# Engineering a nanobody against a DNA polymerase beta domain protein

The target is the DNA polymerase beta domain protein region from the Terrabacteria group.

Target sequence: MTTTLNRNFNVPLKKIAEFCHKWEIIEFAVFGSILRDDFSSDSDIDCLVKFSENSYWSLFDRVKMKEELALILNRKVDLVNRKSIENSENWLRKQEILKTNKVIYVKE

Starting nanobody, numbered sequentially along its chain: QVQLVESGGGMVQPGGSLRLSCAASGFTFSNHNMSWVRRAPGKGPEWVSYIIYKSGLTLYADSVKGRFTISRDNAKNTLYLQMNSLKPEDTALYYCARGGFFRRKSLYWGQGTQVTVSS

All structures and binding changes described here are computational predictions, not experimental observations.

## Trial 1: G100→E + R103→K

The CDR3 substitutions G100→E + R103→K are predicted to destabilize the complex greatly. In the parent, the best design so far, the G100 backbone hydrogen-bonds to target E108, while binder R103 has no stable contact. The variant cannot be placed on the target with confidence. A new carboxylate beside E108 could repel it, although the effects of the two substitutions cannot be separated. The starting design remains the parent.

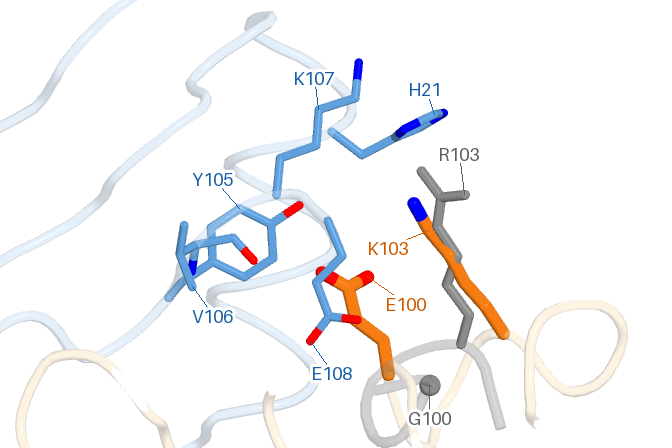
G100→E + R103→K near target Y105, K107 and E108, with old side chains in gray, new ones in orange and target residues in blue. Here and below, any dashes link polar atoms that lie close in one sampled model; the text goes by what most predictions agree on, which may be fewer bonds.

## Trial 2: S55→A + F102→V

With S55→A + F102→V, affinity is expected to fall sharply. Binder S55 lies against target K102 and V103 and hydrogen-bonds to the V103 backbone; binder F102 rests on target L13, A17 and Y105. Alanine lacks the hydroxyl and valine covers less nonpolar surface than a ring, so either loss could explain why no reliable binding mode emerges. Neither substitution is kept.

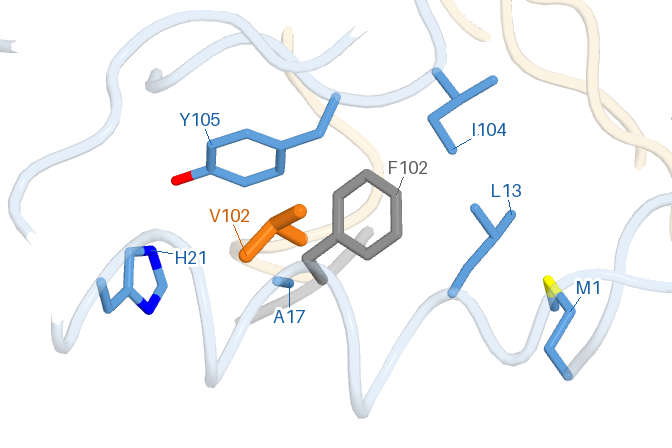
F102→V beside target L13, A17 and Y105.

## Trial 3: Y53→G + S55→N

The CDR2 pair Y53→G + S55→N is far inferior by the score and is discarded. Glycine removes the ring that meets target V106, and asparagine puts a larger group where serine bonds to the backbone of target V103. Lost packing and crowding are both plausible causes, but the variant's placement is too uncertain to confirm either.

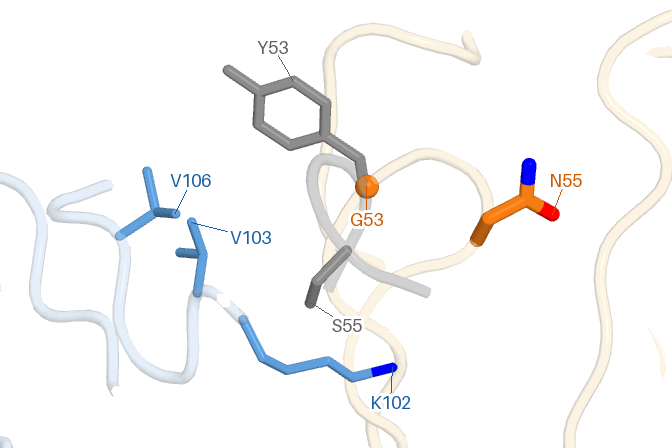
Y53→G + S55→N laid onto the parent's pose, with target K102, V103 and V106.

## Trial 4: Y50→F + I52→L

Y50→F + I52→L is about level with the parent by the score. Without its hydroxyl, binder residue 50 loses a hydrogen bond to target E108 and only grazes it. Binder L52 keeps isoleucine's contact with target I104 and adds V103. Elsewhere, binder W47 takes over from L59 against target M1, while binder K54 and F101 reach target V106 and L13, respectively. The added packing may offset the lost bond. The parent is unchanged.

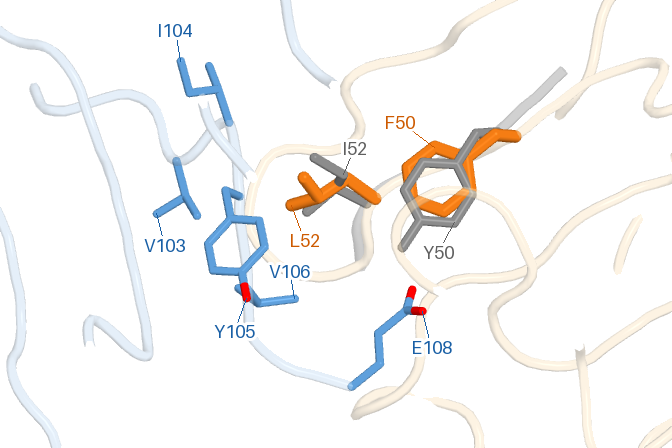
Y50→F + I52→L with target V103, I104 and E108.

## Trial 5: Y50→R + R104→V

Introducing Y50→R + R104→V is expected to reduce affinity severely. Binder Y50 hydrogen-bonds to target E108, whereas binder R104 has no consistent partner. Arginine could in principle form a salt bridge with the glutamate, yet no dependable complex is modelled, perhaps because the long, charged chain fits poorly where the ring sits. The pair is rejected.

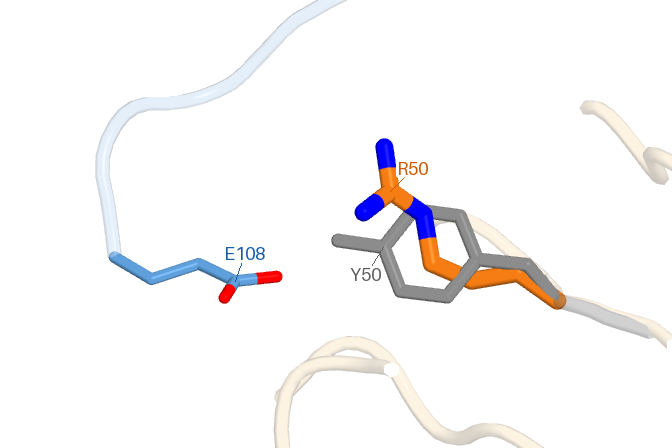
Y50→R superimposed on the parent's pose, near target E108.

## Trial 6: I52→L + L57→E

I52→L + L57→E is predicted to destabilize the complex strongly and is not kept. In the parent, both residues touch target I104, and L57 also meets target K102; the variant has no well-defined position. Because L52 is tolerated in trial 4, suspicion falls on the glutamate. Partly burying its charge against I104 may cost more than the nearby lysine can repay.

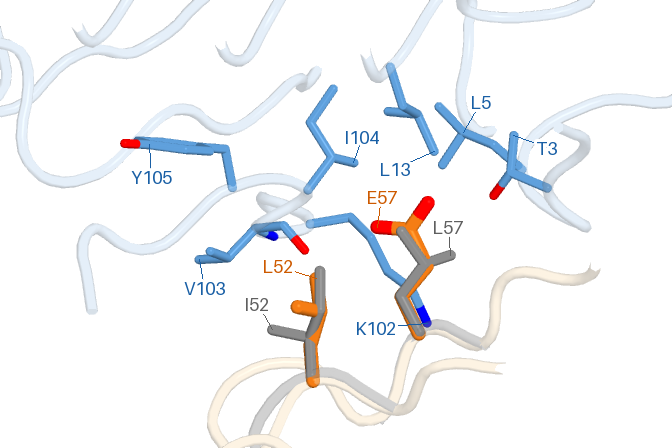
I52→L + L57→E laid onto the parent's pose, with target K102, V103 and I104.

## Trial 7: L59→V + R103→N

L59→V + R103→N is predicted to stabilize the complex. The smaller valine preserves leucine's contacts with target M1 and L13. Unlike arginine, binder N103 engages target E108, with hydrogen bonds involving the backbone of each residue. Binder F102 also gains packing and a backbone hydrogen bond with E108, and binder K54 reaches target V106. The richer network around the target's terminal residue is a likely source of the gain, though valine may contribute. This variant becomes the parent.

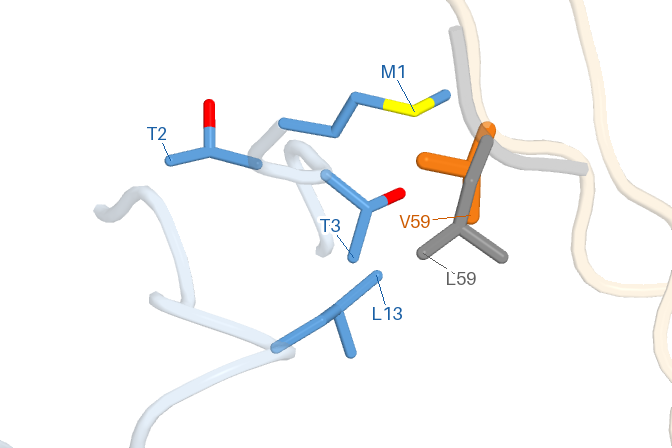
L59→V among target M1, T2, T3 and L13.

## Trial 8: Y53→F + S106→G

By the score, Y53→F + S106→G is inferior to the new parent. Phenylalanine still covers target V106, but glycine gives up serine's contact with target E108. Binder F102 also loses its hydrogen bond to E108, and binder N103 no longer bonds to that residue's backbone. This pattern suggests that binder S106 helps organize CDR3. The parent stands.

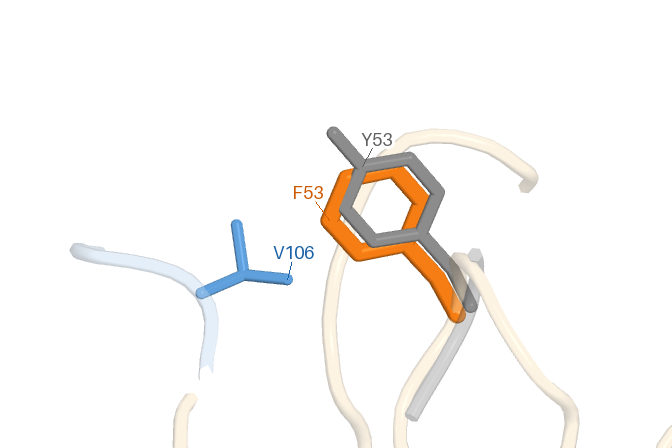
Y53→F next to target V106.

## Trial 9: I52→Q + Y53→F

A large reduction in affinity is expected from I52→Q + Y53→F, and the pair is dropped. The parent's I52 and Y53 lie against target I104 and V106, while the variant finds no convincing orientation. Since F53 retains its contact in trial 8, the likelier problem is a polar amide facing the hydrophobic side chain of target I104.

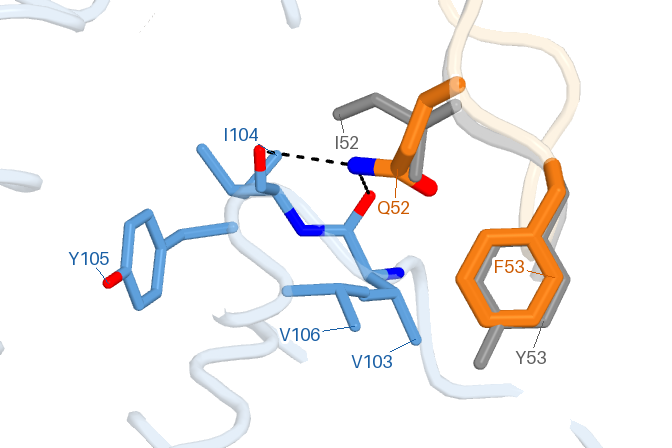
I52→Q + Y53→F along target V103, I104, Y105 and V106.

## Trial 10: L57→I + F101→I

L57→I + F101→I proves much inferior by the score. In the parent, L57 contacts target T3, L5, K102 and I104. Binder F101 lies against target M1 and K14, and its backbone hydrogen-bonds to K14 and E108. Both replacements are hydrophobic, yet the binding geometry becomes uncertain. Losing the ring or moving a branch point may spoil the fit, but neither effect is isolated. The parent is retained.

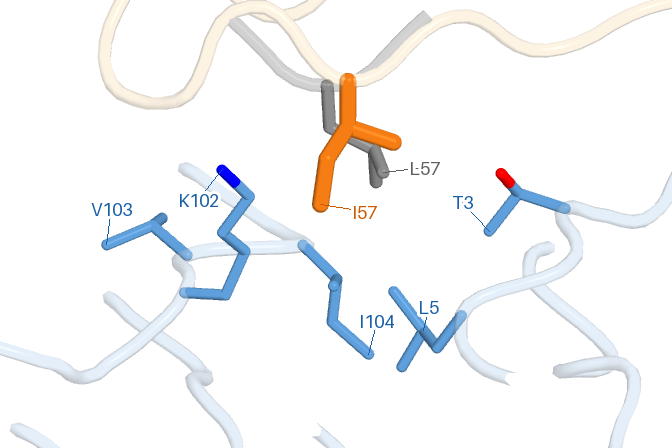
L57→I surrounded by target T3, L5, K102 and I104.

## Trial 11: N103→K + S106→Y

The combination N103→K + S106→Y is expected to reduce affinity. Lysine touches target E108 without reproducing asparagine's hydrogen bonds, and tyrosine loses serine's contact there. Binder F102 also disengages from E108, although binder W47 gains contact with target M1. Here, an opposite charge appears to be a poor exchange for well-placed hydrogen bonds. Neither substitution is carried forward.

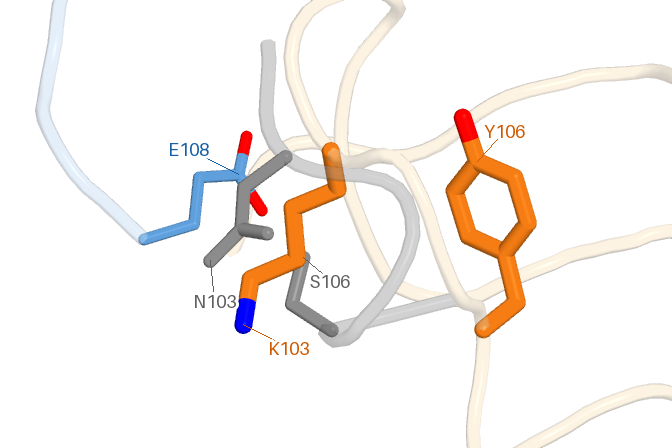
N103→K + S106→Y around target E108.

## Trial 12: Y50→F + L57→V

Y50→F + L57→V is expected to enhance affinity. Binder residue 50 trades its hydrogen bond to target E108 for nonpolar contact with target M1 and L13. The shorter V57 keeps target L5 and K102 but releases T3 and I104. Meanwhile, binder T58 pairs backbone to backbone with target T4, and binder I52 reaches target V103.

Trimming these side chains may let CDR2 settle closer to the target's N-terminal segment. Y50→F brings no net gain alongside I52→L in trial 4, so any benefit may depend on its neighbors. Both substitutions enter the parent.

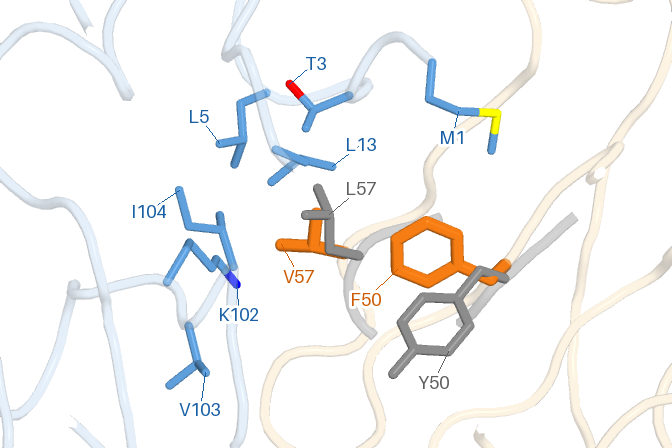
Y50→F + L57→V with target M1, L5, L13 and K102.

## Trial 13: V57→M + G99→R

Marked destabilization is predicted for V57→M + G99→R, so the parent stays. Binder V57 sits against target L5 and K102, and binder G99 only brushes target E108. Both replacements add bulk, and the resulting complex cannot be modelled reliably. Methionine may crowd CDR2, or arginine may distort the base of CDR3.

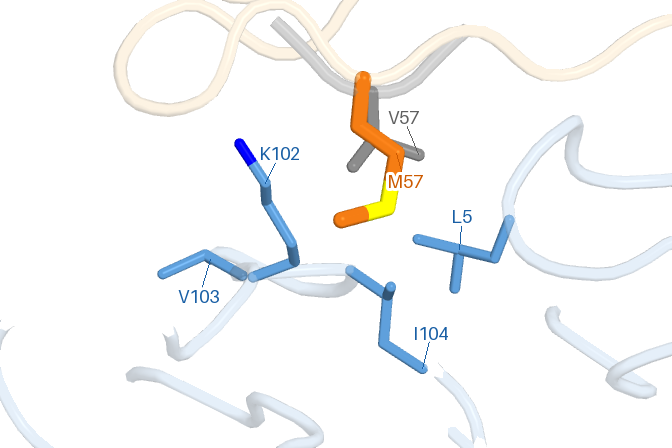
V57→M overlaid on the parent's pose, near target L5, K102 and I104.

## Trial 14: F50→Y + V59→I

F50→Y + V59→I is far inferior by the score and is set aside. Tyrosine regains its hydrogen bond to target E108 but leaves M1 and L13. Isoleucine holds target M1 and L13 while losing valine's contacts with T2 and T3. Binder T58 loses its backbone pairing with target T4, and new hydrogen bonds from binder T58 to target T3 and binder K65 to target T2 apparently fail to compensate. Even small additions seem able to shift the N-terminal segment.

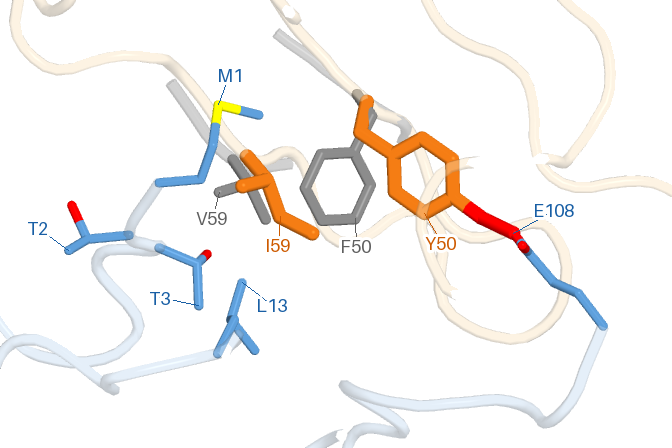
F50→Y + V59→I with target M1, T2, T3, L13 and E108.

## Trial 15: S55→E + G99→A

S55→E + G99→A is expected to reduce affinity greatly, and neither is adopted. Glutamate replaces the small hydroxyl-bearing residue that bonds to the backbone of target V103, while alanine adds a methyl group near target E108. No trustworthy arrangement results, despite the positive charge of target K102 nearby. As in trials 2 and 3, serine appears hard to replace, although it is never changed alone.

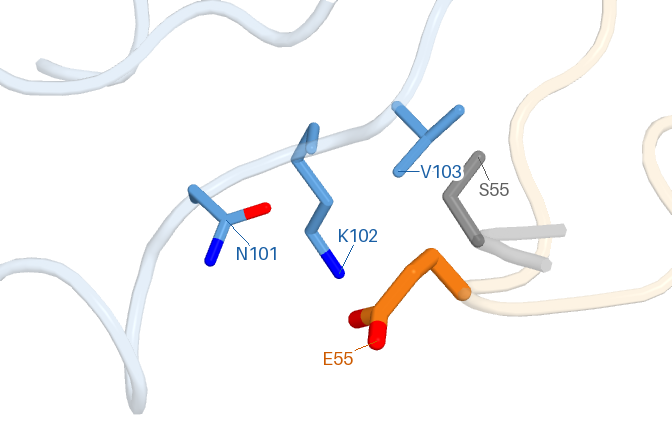
S55→E laid onto the parent's pose, beside target N101, K102 and V103.

## Trial 16: N31→D + F102→L

The pair N31→D + F102→L is predicted to destabilize the complex severely. Binder N31, in CDR1, makes no lasting contact, whereas binder F102 meets target A17, Y105 and E108. The variant's placement is unresolved. Together with trial 2, this suggests that aliphatic side chains cannot stand in for the ring, although the added negative charge may also matter. The parent is kept.

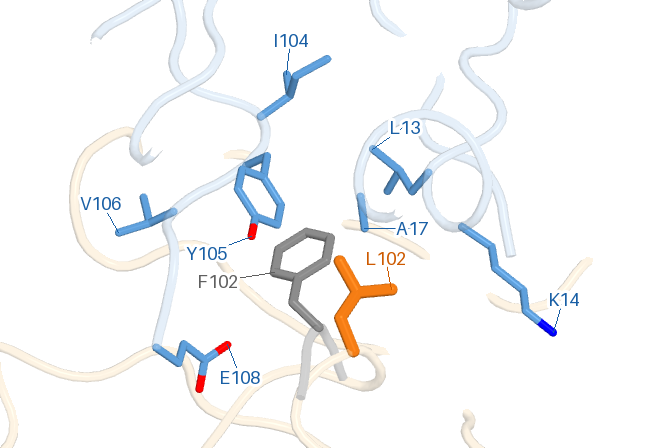
F102→L near target L13, A17, Y105 and E108.

## Trial 17: F50→W + V57→M

By the score, F50→W + V57→M is greatly inferior. Tryptophan only skims target M1, L13 and E108. Methionine leaves target L5, keeps K102 and spreads onto T3, L13 and I104. Binder T58 loses its backbone pairing with target T4, and binder I52 and S55 part from target V103 and K102, respectively. The larger side chains probably hold the surfaces apart. Both are rejected.

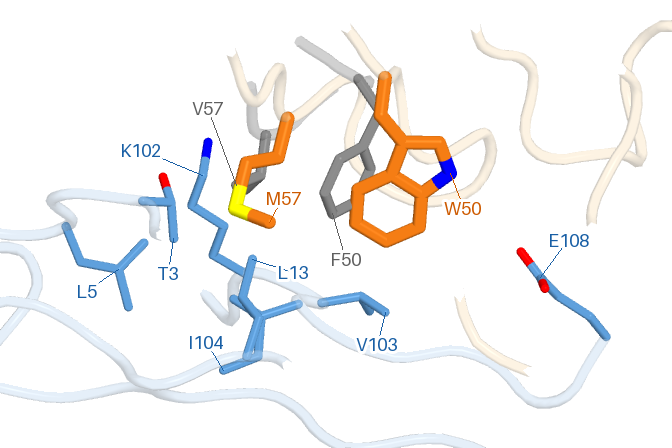
F50→W + V57→M among target T3, L5, L13, K102, I104 and E108.

## Trial 18: F50→Y + N103→Y

With F50→Y + N103→Y, a steep reduction in affinity is expected. Binder Y50 again exchanges target M1 and L13 for a hydrogen bond to E108, while binder Y103 keeps none of asparagine's contacts with E108. The backbone pairing of binder T58 with target T4 disappears as in trial 14, which implicates the shared F50→Y in that rearrangement. The parent is unchanged.

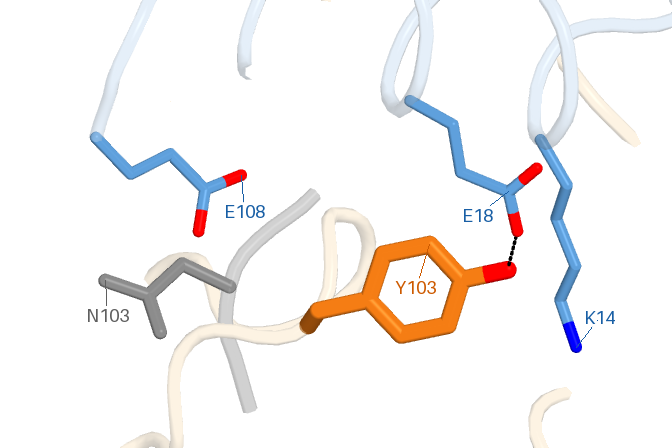
N103→Y with target K14, E18 and E108.

## The resulting design

The best design is the variant from trial 12, carrying Y50→F + L57→V + L59→V + R103→N. It is far superior to the starting nanobody by the score, and its interface is predicted with moderate confidence.

Final sequence: QVQLVESGGGMVQPGGSLRLSCAASGFTFSNHNMSWVRRAPGKGPEWVSFIIYKSGVTVYADSVKGRFTISRDNAKNTLYLQMNSLKPEDTALYYCARGGFFNRKSLYWGQGTQVTVSS

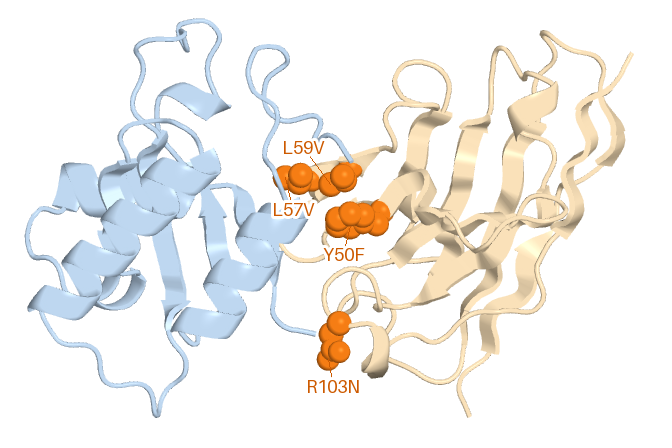
The whole final complex, with the target in pale blue, the binder in pale orange and the side chains that differ from the start as orange spheres.

## What this target wants from a binder

Because every trial changes two residues, preferences at single positions are inferences. Along the target's N-terminal segment and L13, the predictions favor closely fitting hydrophobic residues: phenylalanine at binder position 50 and valine at 57 and 59. This combination accommodates backbone pairing of binder T58 and Y60 with target T4 and T2.

On the target strand from K102 to V106, they favor an aliphatic residue at binder position 52, tyrosine at 53 and a small hydrogen-bonding serine at 55. Binder K54 forms a salt bridge with target E27, but no substitution tests its importance.

In CDR3, they favor phenylalanine at 101, against target M1 and K14, and at 102, against target A17 and Y105. Target E108 is best served by neutral hydrogen-bonding partners: binder N103 and S106, the backbones of G100 and F102, and N33 from CDR1.

The predictions disfavor variants that place acidic residues at binder positions 55, 57 or 100, a polar residue at 52, or extra bulk at 50, 57, 59 or 99, as well as those that remove either of the rings at 101 and 102. Variants that add positive charge near target E108 also lose ground. Close fit and backbone hydrogen bonding appear to count for more on this surface than simple matching of charges.